Nanobody substitutions against an isochorismatase-like protein

The target was an isochorismatase-like domain-containing protein from Alteromonadaceae.

Target sequence: MLTQSDTALIVIDIQGKLARLMDNSDSMISATAILTKAMQTLGIPVLFVEQLPDKLGSTVDELKPLIPAGDAFAKATFSALKTESIEQQLAAINRQQWLVCGIEAHICVYQTVMDLLASGKEVHLVTDGIASRDPLNKQLAISKMHAAGAQLTGVEMAIFELLERADTQAFKAILPLIK

Starting nanobody, numbered sequentially rather than by an antibody scheme: QVQLVESGGGLVQAGDSLRLSCAASGRNIVLVIMAWFRQAPGKEREFVAAILWNVDTTYYADSVRGRFTISKDNAKNTVNLRMNSLKSEDTAIYYCAATLGGIIEKISSEEIYNYWGQGTQVTVSS

All structures and binding outcomes described here were computed, and none was measured.

1. The first mutant combined Val32Thr in the nanobody's CDR1 with Leu100Asn in CDR3. Val32 had rested against target Gly43 and Pro45, and Leu100 against target Ala92. Predicted binding was weaker, so the starting nanobody remained the working design. Thr32 kept its neighbors and hydrogen-bonded to the Gly43 backbone, while Asn100 traded packing for a bond to the Ala92 backbone. These bonds may not have repaid the cost of stripping water from polar side chains.

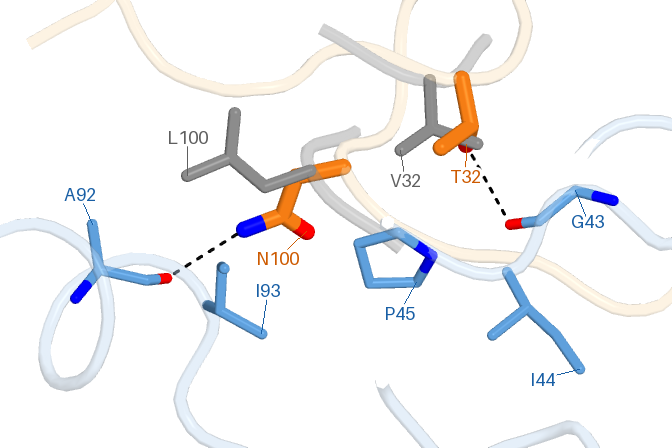
Val32Thr and Leu100Asn near target Gly43, Pro45 and Ala92, with old side chains gray, new ones orange and target residues blue. The close-ups each come from a single predicted structure, whose polar contacts are dashed; a bond that most other predictions lack is treated as absent in the text.

2. Asn28Arg in CDR1 was paired with Asn54Gln in CDR2. Asn28 had touched target Phe73 and bonded through its backbone to target Gln89; Asn54 had contacted target Gln40 and Pro68. The mutant came out ahead in the prediction and became the working design. Arg28 lay against target Asp71 and Phe73 and hydrogen-bonded to the target backbone at Asp71 and Ala72. Gln54 retained Gln40 and bonded to the backbone of target Pro65. Longer side chains probably brought these backbone groups within reach.

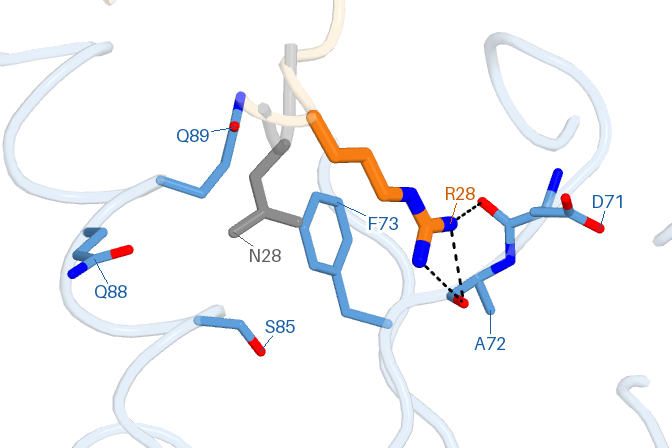
Asn28Arg beside target Asp71, Ala72, Phe73 and Gln89.

3. Arg27Thr replaced a CDR1 residue hydrogen-bonded to target Gln88, and Gly102Ser a CDR3 residue bonded backbone to backbone with target Gly43. The calculation disfavored the pair, which was dropped. Ser102 preserved the backbone bond and nanobody Leu52 gained contact with target Thr41, but Thr27 had no lasting partner. Either the lost Gln88 bond or reduced flexibility at position 102 could have been responsible.

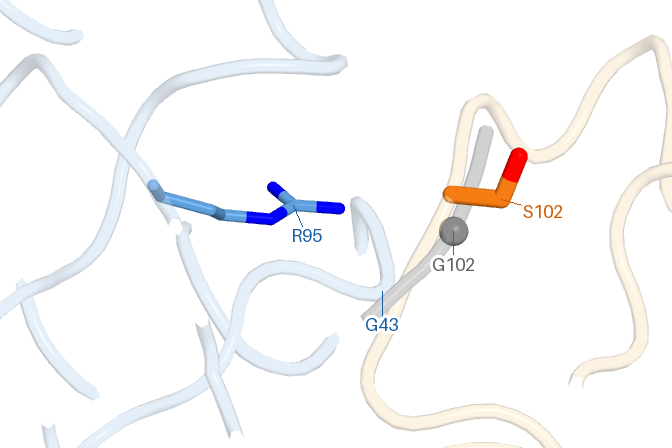
Gly102Ser with target Gly43 and Arg95.

4. Arg28His altered the residue engaging target Asp71, Ala72 and Phe73, while Tyr115Pro in CDR3 replaced one that grazed target Ala92. By the model, this mutant was less likely to bind, and it was set aside. His28 still touched Asp71 and Phe73 and formed hydrogen bonds with target Asp71 and Gln89, but arginine's bonds to the target backbone disappeared. Histidine's shorter reach may have mattered, as may proline's constraint on CDR3.

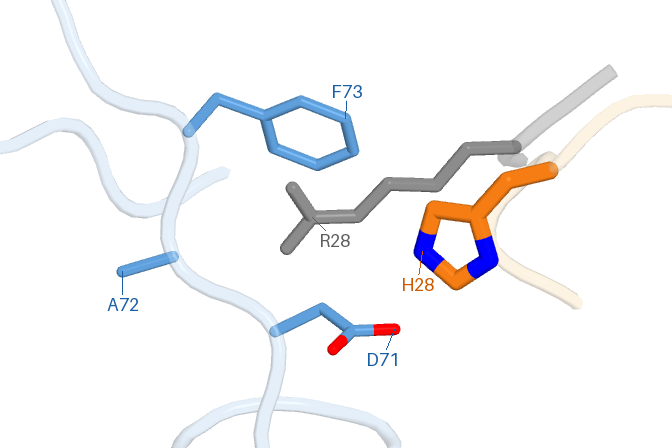
Arg28His next to target Asp71, Ala72 and Phe73.

5. Arg28Ala shortened the side chain that met target Asp71, Ala72 and Phe73, and Val32Thr changed the one against target Gly43 and Pro45. Predicted binding was far weaker, and neither substitution was kept. Thr32 held its packing, but Ala28 made no stable contact, and nanobody Val30 lost target Phe73 and Gln89. Arginine may have been anchoring this stretch of CDR1, although Val32Thr could have shared the blame.

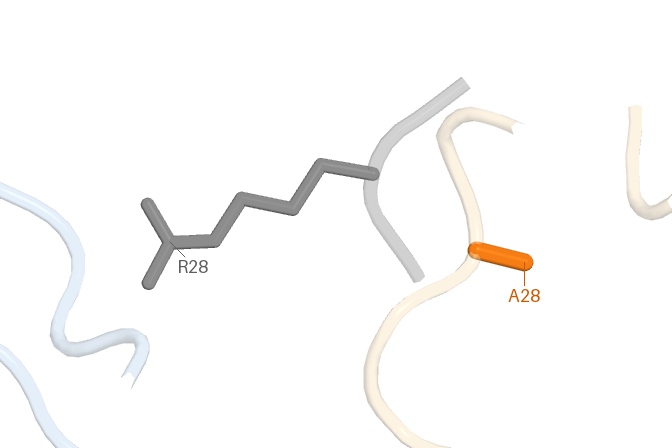
Arg28Ala, with the previous nanobody laid onto the new pose and no target residue close enough to draw.

6. Val30Ile in CDR1 accompanied Trp53Leu in CDR2. Val30 had touched target Pro68, Phe73 and Gln89, whereas Trp53 had no persistent contact. The calculation strongly favored this mutant, and it became the working design. Ile30 sat against target Pro68, Asp71 and Phe73, and nanobody Arg28 gained a salt bridge with Asp71. The extra carbon plausibly improved the fit against the proline and phenylalanine rings, but an indirect benefit from removing tryptophan could not be excluded.

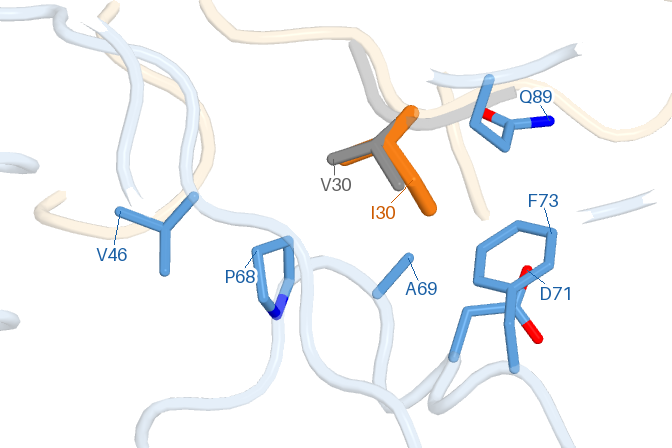
Val30Ile among target Pro68, Asp71, Phe73 and Gln89.

7. Leu31Ile changed a CDR1 residue with no regular target partner, and Ile103Val a CDR3 residue lying against target Ser5. The mutant was more likely to bind, by the model, and both substitutions entered the working design. Val103 touched target Gln4 as well as Ser5, Ile31 remained unengaged, and nanobody framework residue Lys76 formed a salt bridge with target Asp71. That distant gain suggested a small adjustment in how the nanobody sat.

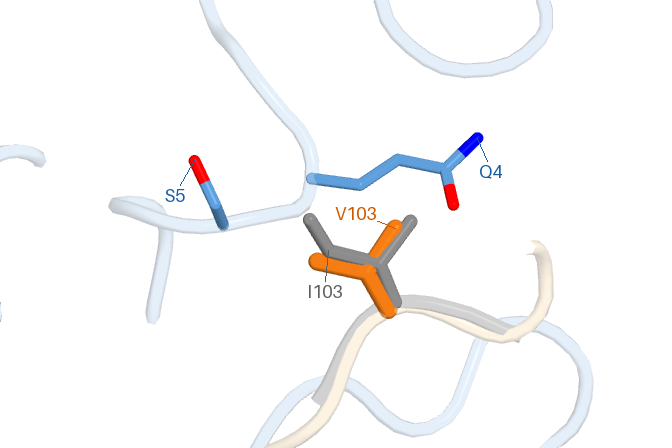
Ile103Val beside target Gln4 and Ser5.

8. Gly102Ala and Val103Thr altered the CDR3 neighbors that had, respectively, bonded to target Gly43 and contacted target Gln4 and Ser5. The pair came out behind in the prediction and was discarded. Ala102 kept the backbone bond, but Thr103 only brushed its partners. Looser packing by the polar threonine, or the loss of glycine's freedom, apparently outweighed new contacts from nanobody Ile30 and Val55 to target Leu47 and Thr41.

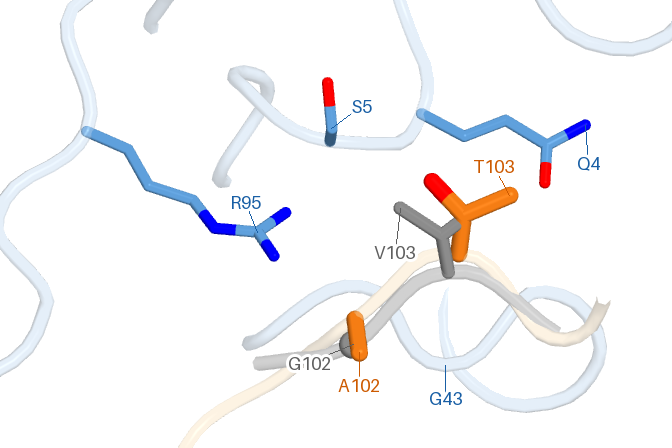
Gly102Ala and Val103Thr with target Gln4, Ser5, Gly43 and Arg95.

9. Ile104Val and Lys106Glu both lay in CDR3, where Ile104 had touched target Leu42 and Lys106 had made no sustained contact. Predicted binding was about the same, and the working design stood. Val104 still reached Leu42, and Glu106 found no partner. The smaller branched side chain seemed sufficient, and the charge reversal was probably tolerated because it lay outside the contact area.

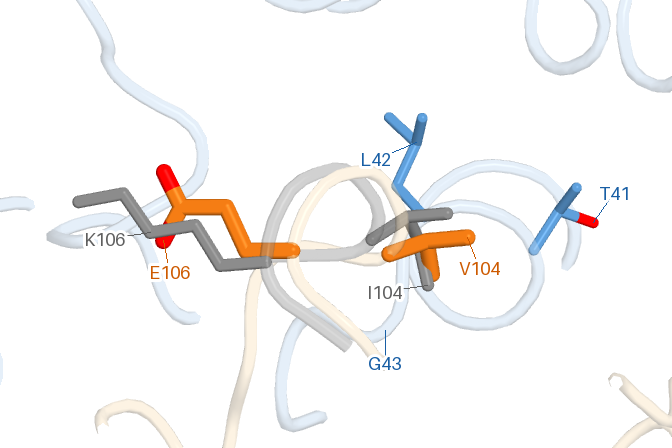
Ile104Val and Lys106Glu, shown with target Thr41, Leu42 and Gly43.

10. Ile104Val, at the contact with target Leu42, was next combined with Asp56Gly, at a CDR2 position lacking a stable partner. The mutant came out roughly level in the prediction and was not adopted. Val104 again met Leu42, while Gly56 stayed uninvolved. This supported the inference that either isoleucine or valine could serve at position 104.

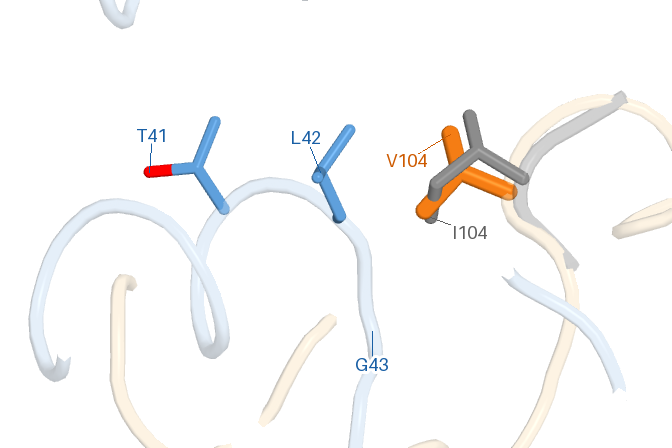
Ile104Val near target Thr41, Leu42 and Gly43.

11. Gln54Arg was made together with Gly101Val in CDR3. Gln54 had touched target Gln40 and bonded to the target backbone at Pro65 and Leu66; the Gly101 backbone had bonded to target Arg95. By the model, the mutant was far less likely to bind, and it was rejected. No reliable pose emerged, so contacts could not explain the result. In principle, either larger side chain could have disrupted a closely fitted hydrogen bond.

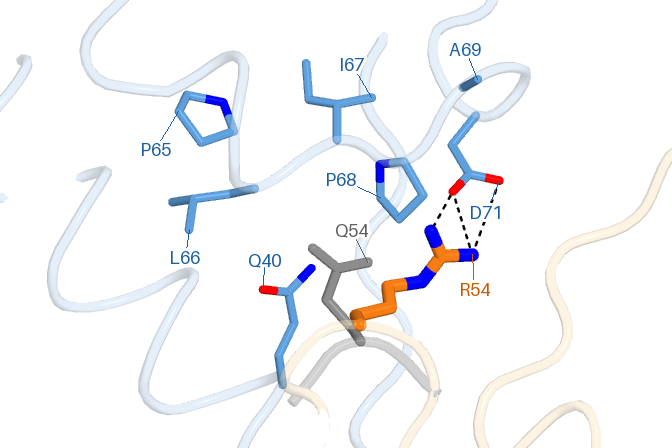
Gln54Arg with target Gln40, Pro65, Leu66 and Pro68.

12. Ile29Thr replaced a CDR1 residue that skimmed target Gln89, and Leu100Phe the residue resting on target Ala92. Predicted binding weakened, leaving the working design unchanged. Thr29 remained peripheral, and Phe100 reached target Ile93 as well as Ala92. Elsewhere, nanobody Arg28 gained packing against target Asp71, while Ile30 gained target Leu47 but lost Phe73. The added contacts may not have compensated for this rearrangement of CDR1.

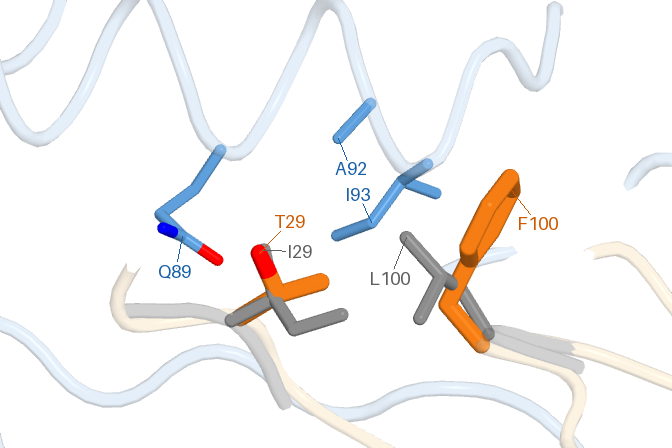
Leu100Phe and Ile29Thr near target Gln89, Ala92 and Ile93.

13. Arg27Phe in CDR1 and Leu52Tyr in CDR2 introduced aromatic rings. Arg27 had only grazed target Ala92, and Leu52 target Gln40, Thr41 and Gly43. The mutant fell far behind in the prediction and was not retained. Phe27 settled against target Gln88, Tyr52 against Gly43, and nanobody Ile104 against target Ala170. These gains did not account for the decline, although the rigid rings might have been hard to accommodate.

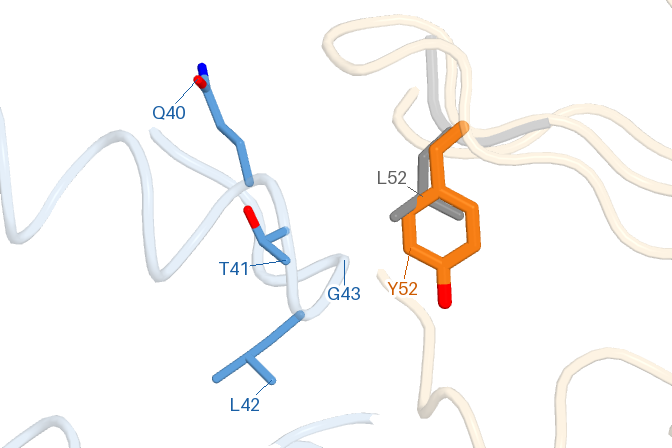
Leu52Tyr beside target Gln40, Thr41, Leu42 and Gly43.

14. Leu52Ile changed the light contact with target Gln40, Thr41 and Gly43, and Ile104Pro the contact with target Leu42. This combination was disfavored by the calculation and dropped. Ile52 brushed only Gln40 and Thr41, Pro104 still met Leu42, and nanobody Ile30 gained target Leu47. The contacts offered little explanation. Since valine had been tolerated at position 104, proline's restricted backbone was a likelier problem than its size, though Ile52 may have contributed.

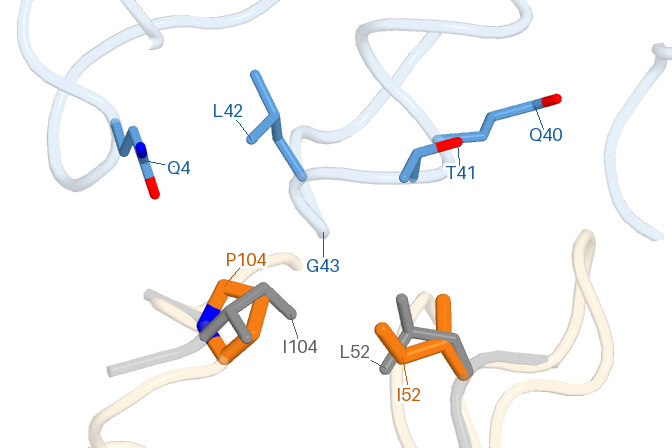
Ile104Pro and Leu52Ile with target Gln40, Thr41, Leu42 and Gly43.

15. Ile29Leu and Ile30Phe were adjacent in CDR1. Ile29 had lightly touched target Gln89, and Ile30 had fitted against target Pro68 and Phe73. Predicted binding was much weaker, and both isoleucines stayed. Leu29 grazed target Ala69, and Phe30 spread across Pro68, Ala69, Phe73 and Gln89. However, nanobody Arg28 lost its backbone bond to Gln89, and Lys76 its salt bridge to target Asp71. The bulky ring probably displaced these polar interactions.

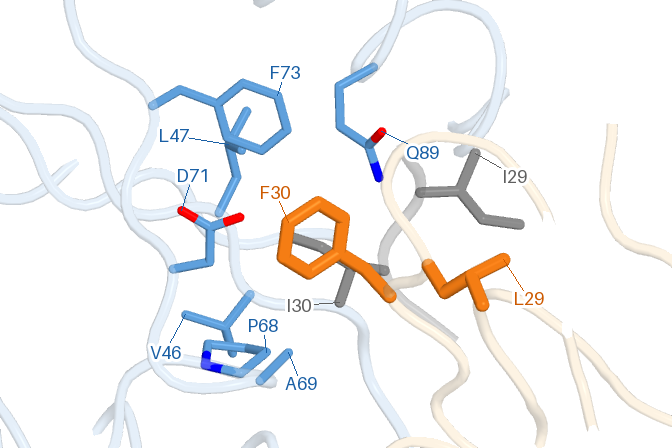
Ile30Phe and Ile29Leu among target Pro68, Ala69, Asp71, Phe73 and Gln89.

16. Gln54Glu and Val55Tyr replaced CDR2 residues that both touched target Gln40, with Gln54 also bonding to the target backbone at Pro65 and Leu66. The calculation strongly disfavored the mutant, which was discarded. Glu54 lost those bonds, instead contacting target Gln40 and Pro68 and bonding to the backbone of target Ala69; Tyr55 lay against target Thr41. Charged glutamate cannot donate hydrogen bonds to backbone carbonyls, a plausible cause alongside tyrosine's bulk.

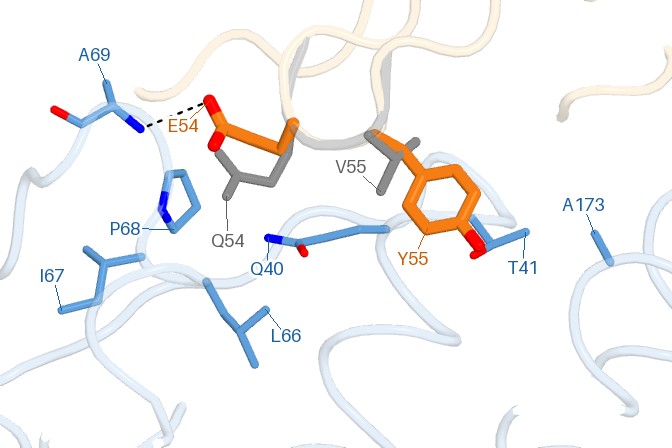
Gln54Glu and Val55Tyr near target Gln40, Thr41, Pro68 and Ala69.

17. Arg27Met altered a marginal contact with target Ala92, and Gly102Glu the residue bonded to the backbone of target Gly43. The model rated this mutant much less likely to bind, and it went no further. Met27 had no lasting partner, Glu102 kept the backbone bond, and nanobody Ile30 gained target Leu47. Such modest changes left the large decline unexplained, although a charged side chain may have suited the glycine site poorly.

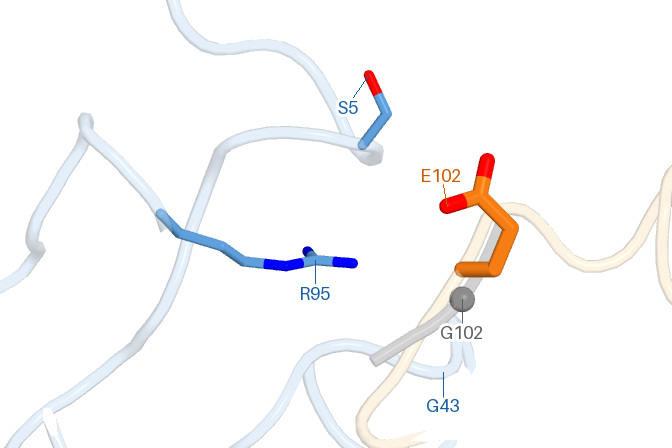
Gly102Glu with target Ser5, Gly43 and Arg95.

18. Gly102Thr and Val103Leu enlarged the residues that had, respectively, bonded to target Gly43 and touched target Gln4 and Ser5. The mutant came out far behind in the prediction and was not kept. Thr102 lost the backbone bond and merely skimmed target Leu42, Gly43 and Arg95, while Leu103 retained only Gln4. The added bulk probably prevented CDR3 from lying close to the target.

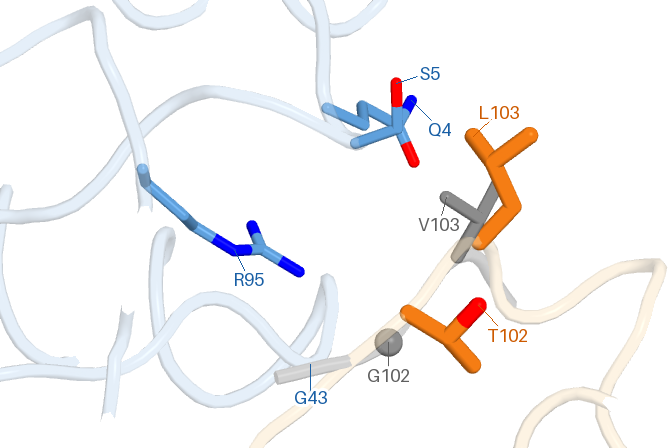
Gly102Thr and Val103Leu beside target Gln4, Ser5, Gly43 and Arg95.

The best design overall was mutant 7, which carried Asn28Arg, Val30Ile, Leu31Ile, Trp53Leu, Asn54Gln and Ile103Val. Its predicted binding was far stronger than that of the starting nanobody, and its interface was modelled with confidence.

Final sequence: QVQLVESGGGLVQAGDSLRLSCAASGRRIIIVIMAWFRQAPGKEREFVAAILLQVDTTYYADSVRGRFTISKDNAKNTVNLRMNSLKSEDTAIYYCAATLGGVIEKISSEEIYNYWGQGTQVTVSS

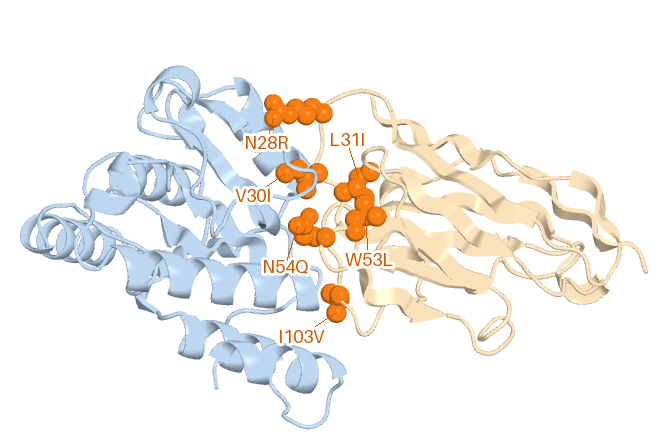
The whole final complex, with the target pale blue, the nanobody pale orange and side chains that differ from the start as orange spheres.

Because substitutions came in pairs, preferences at single positions remained inferences. In the nanobody's CDR1, the predictions favored arginine at 28 to engage target Asp71, Ala72 and Phe73, supported by framework Lys76 at Asp71. They also favored medium-sized aliphatic residues: isoleucine at 30 against target Pro68 and Phe73, and valine at 32 against target Gly43 and Pro45. In CDR2, they preferred glutamine at 54, a neutral donor able to reach the target backbone at Pro65 and Leu66, beside a compact valine at 55.

In CDR3, the predictions favored leucine at 100 against target Ala92, glycines at 101 and 102 for backbone bonds to target Arg95 and Gly43, valine at 103 against target Gln4 and Ser5, and isoleucine or valine at 104 against target Leu42. They disfavored mutants that shortened Arg28, placed a charge at 54, replaced either glycine, put proline at 104, or made positions 32, 100 or 103 polar. Mutants with aromatic rings at 27, 30, 52, 55 or 100 also fell behind in the prediction, even when they gained contacts.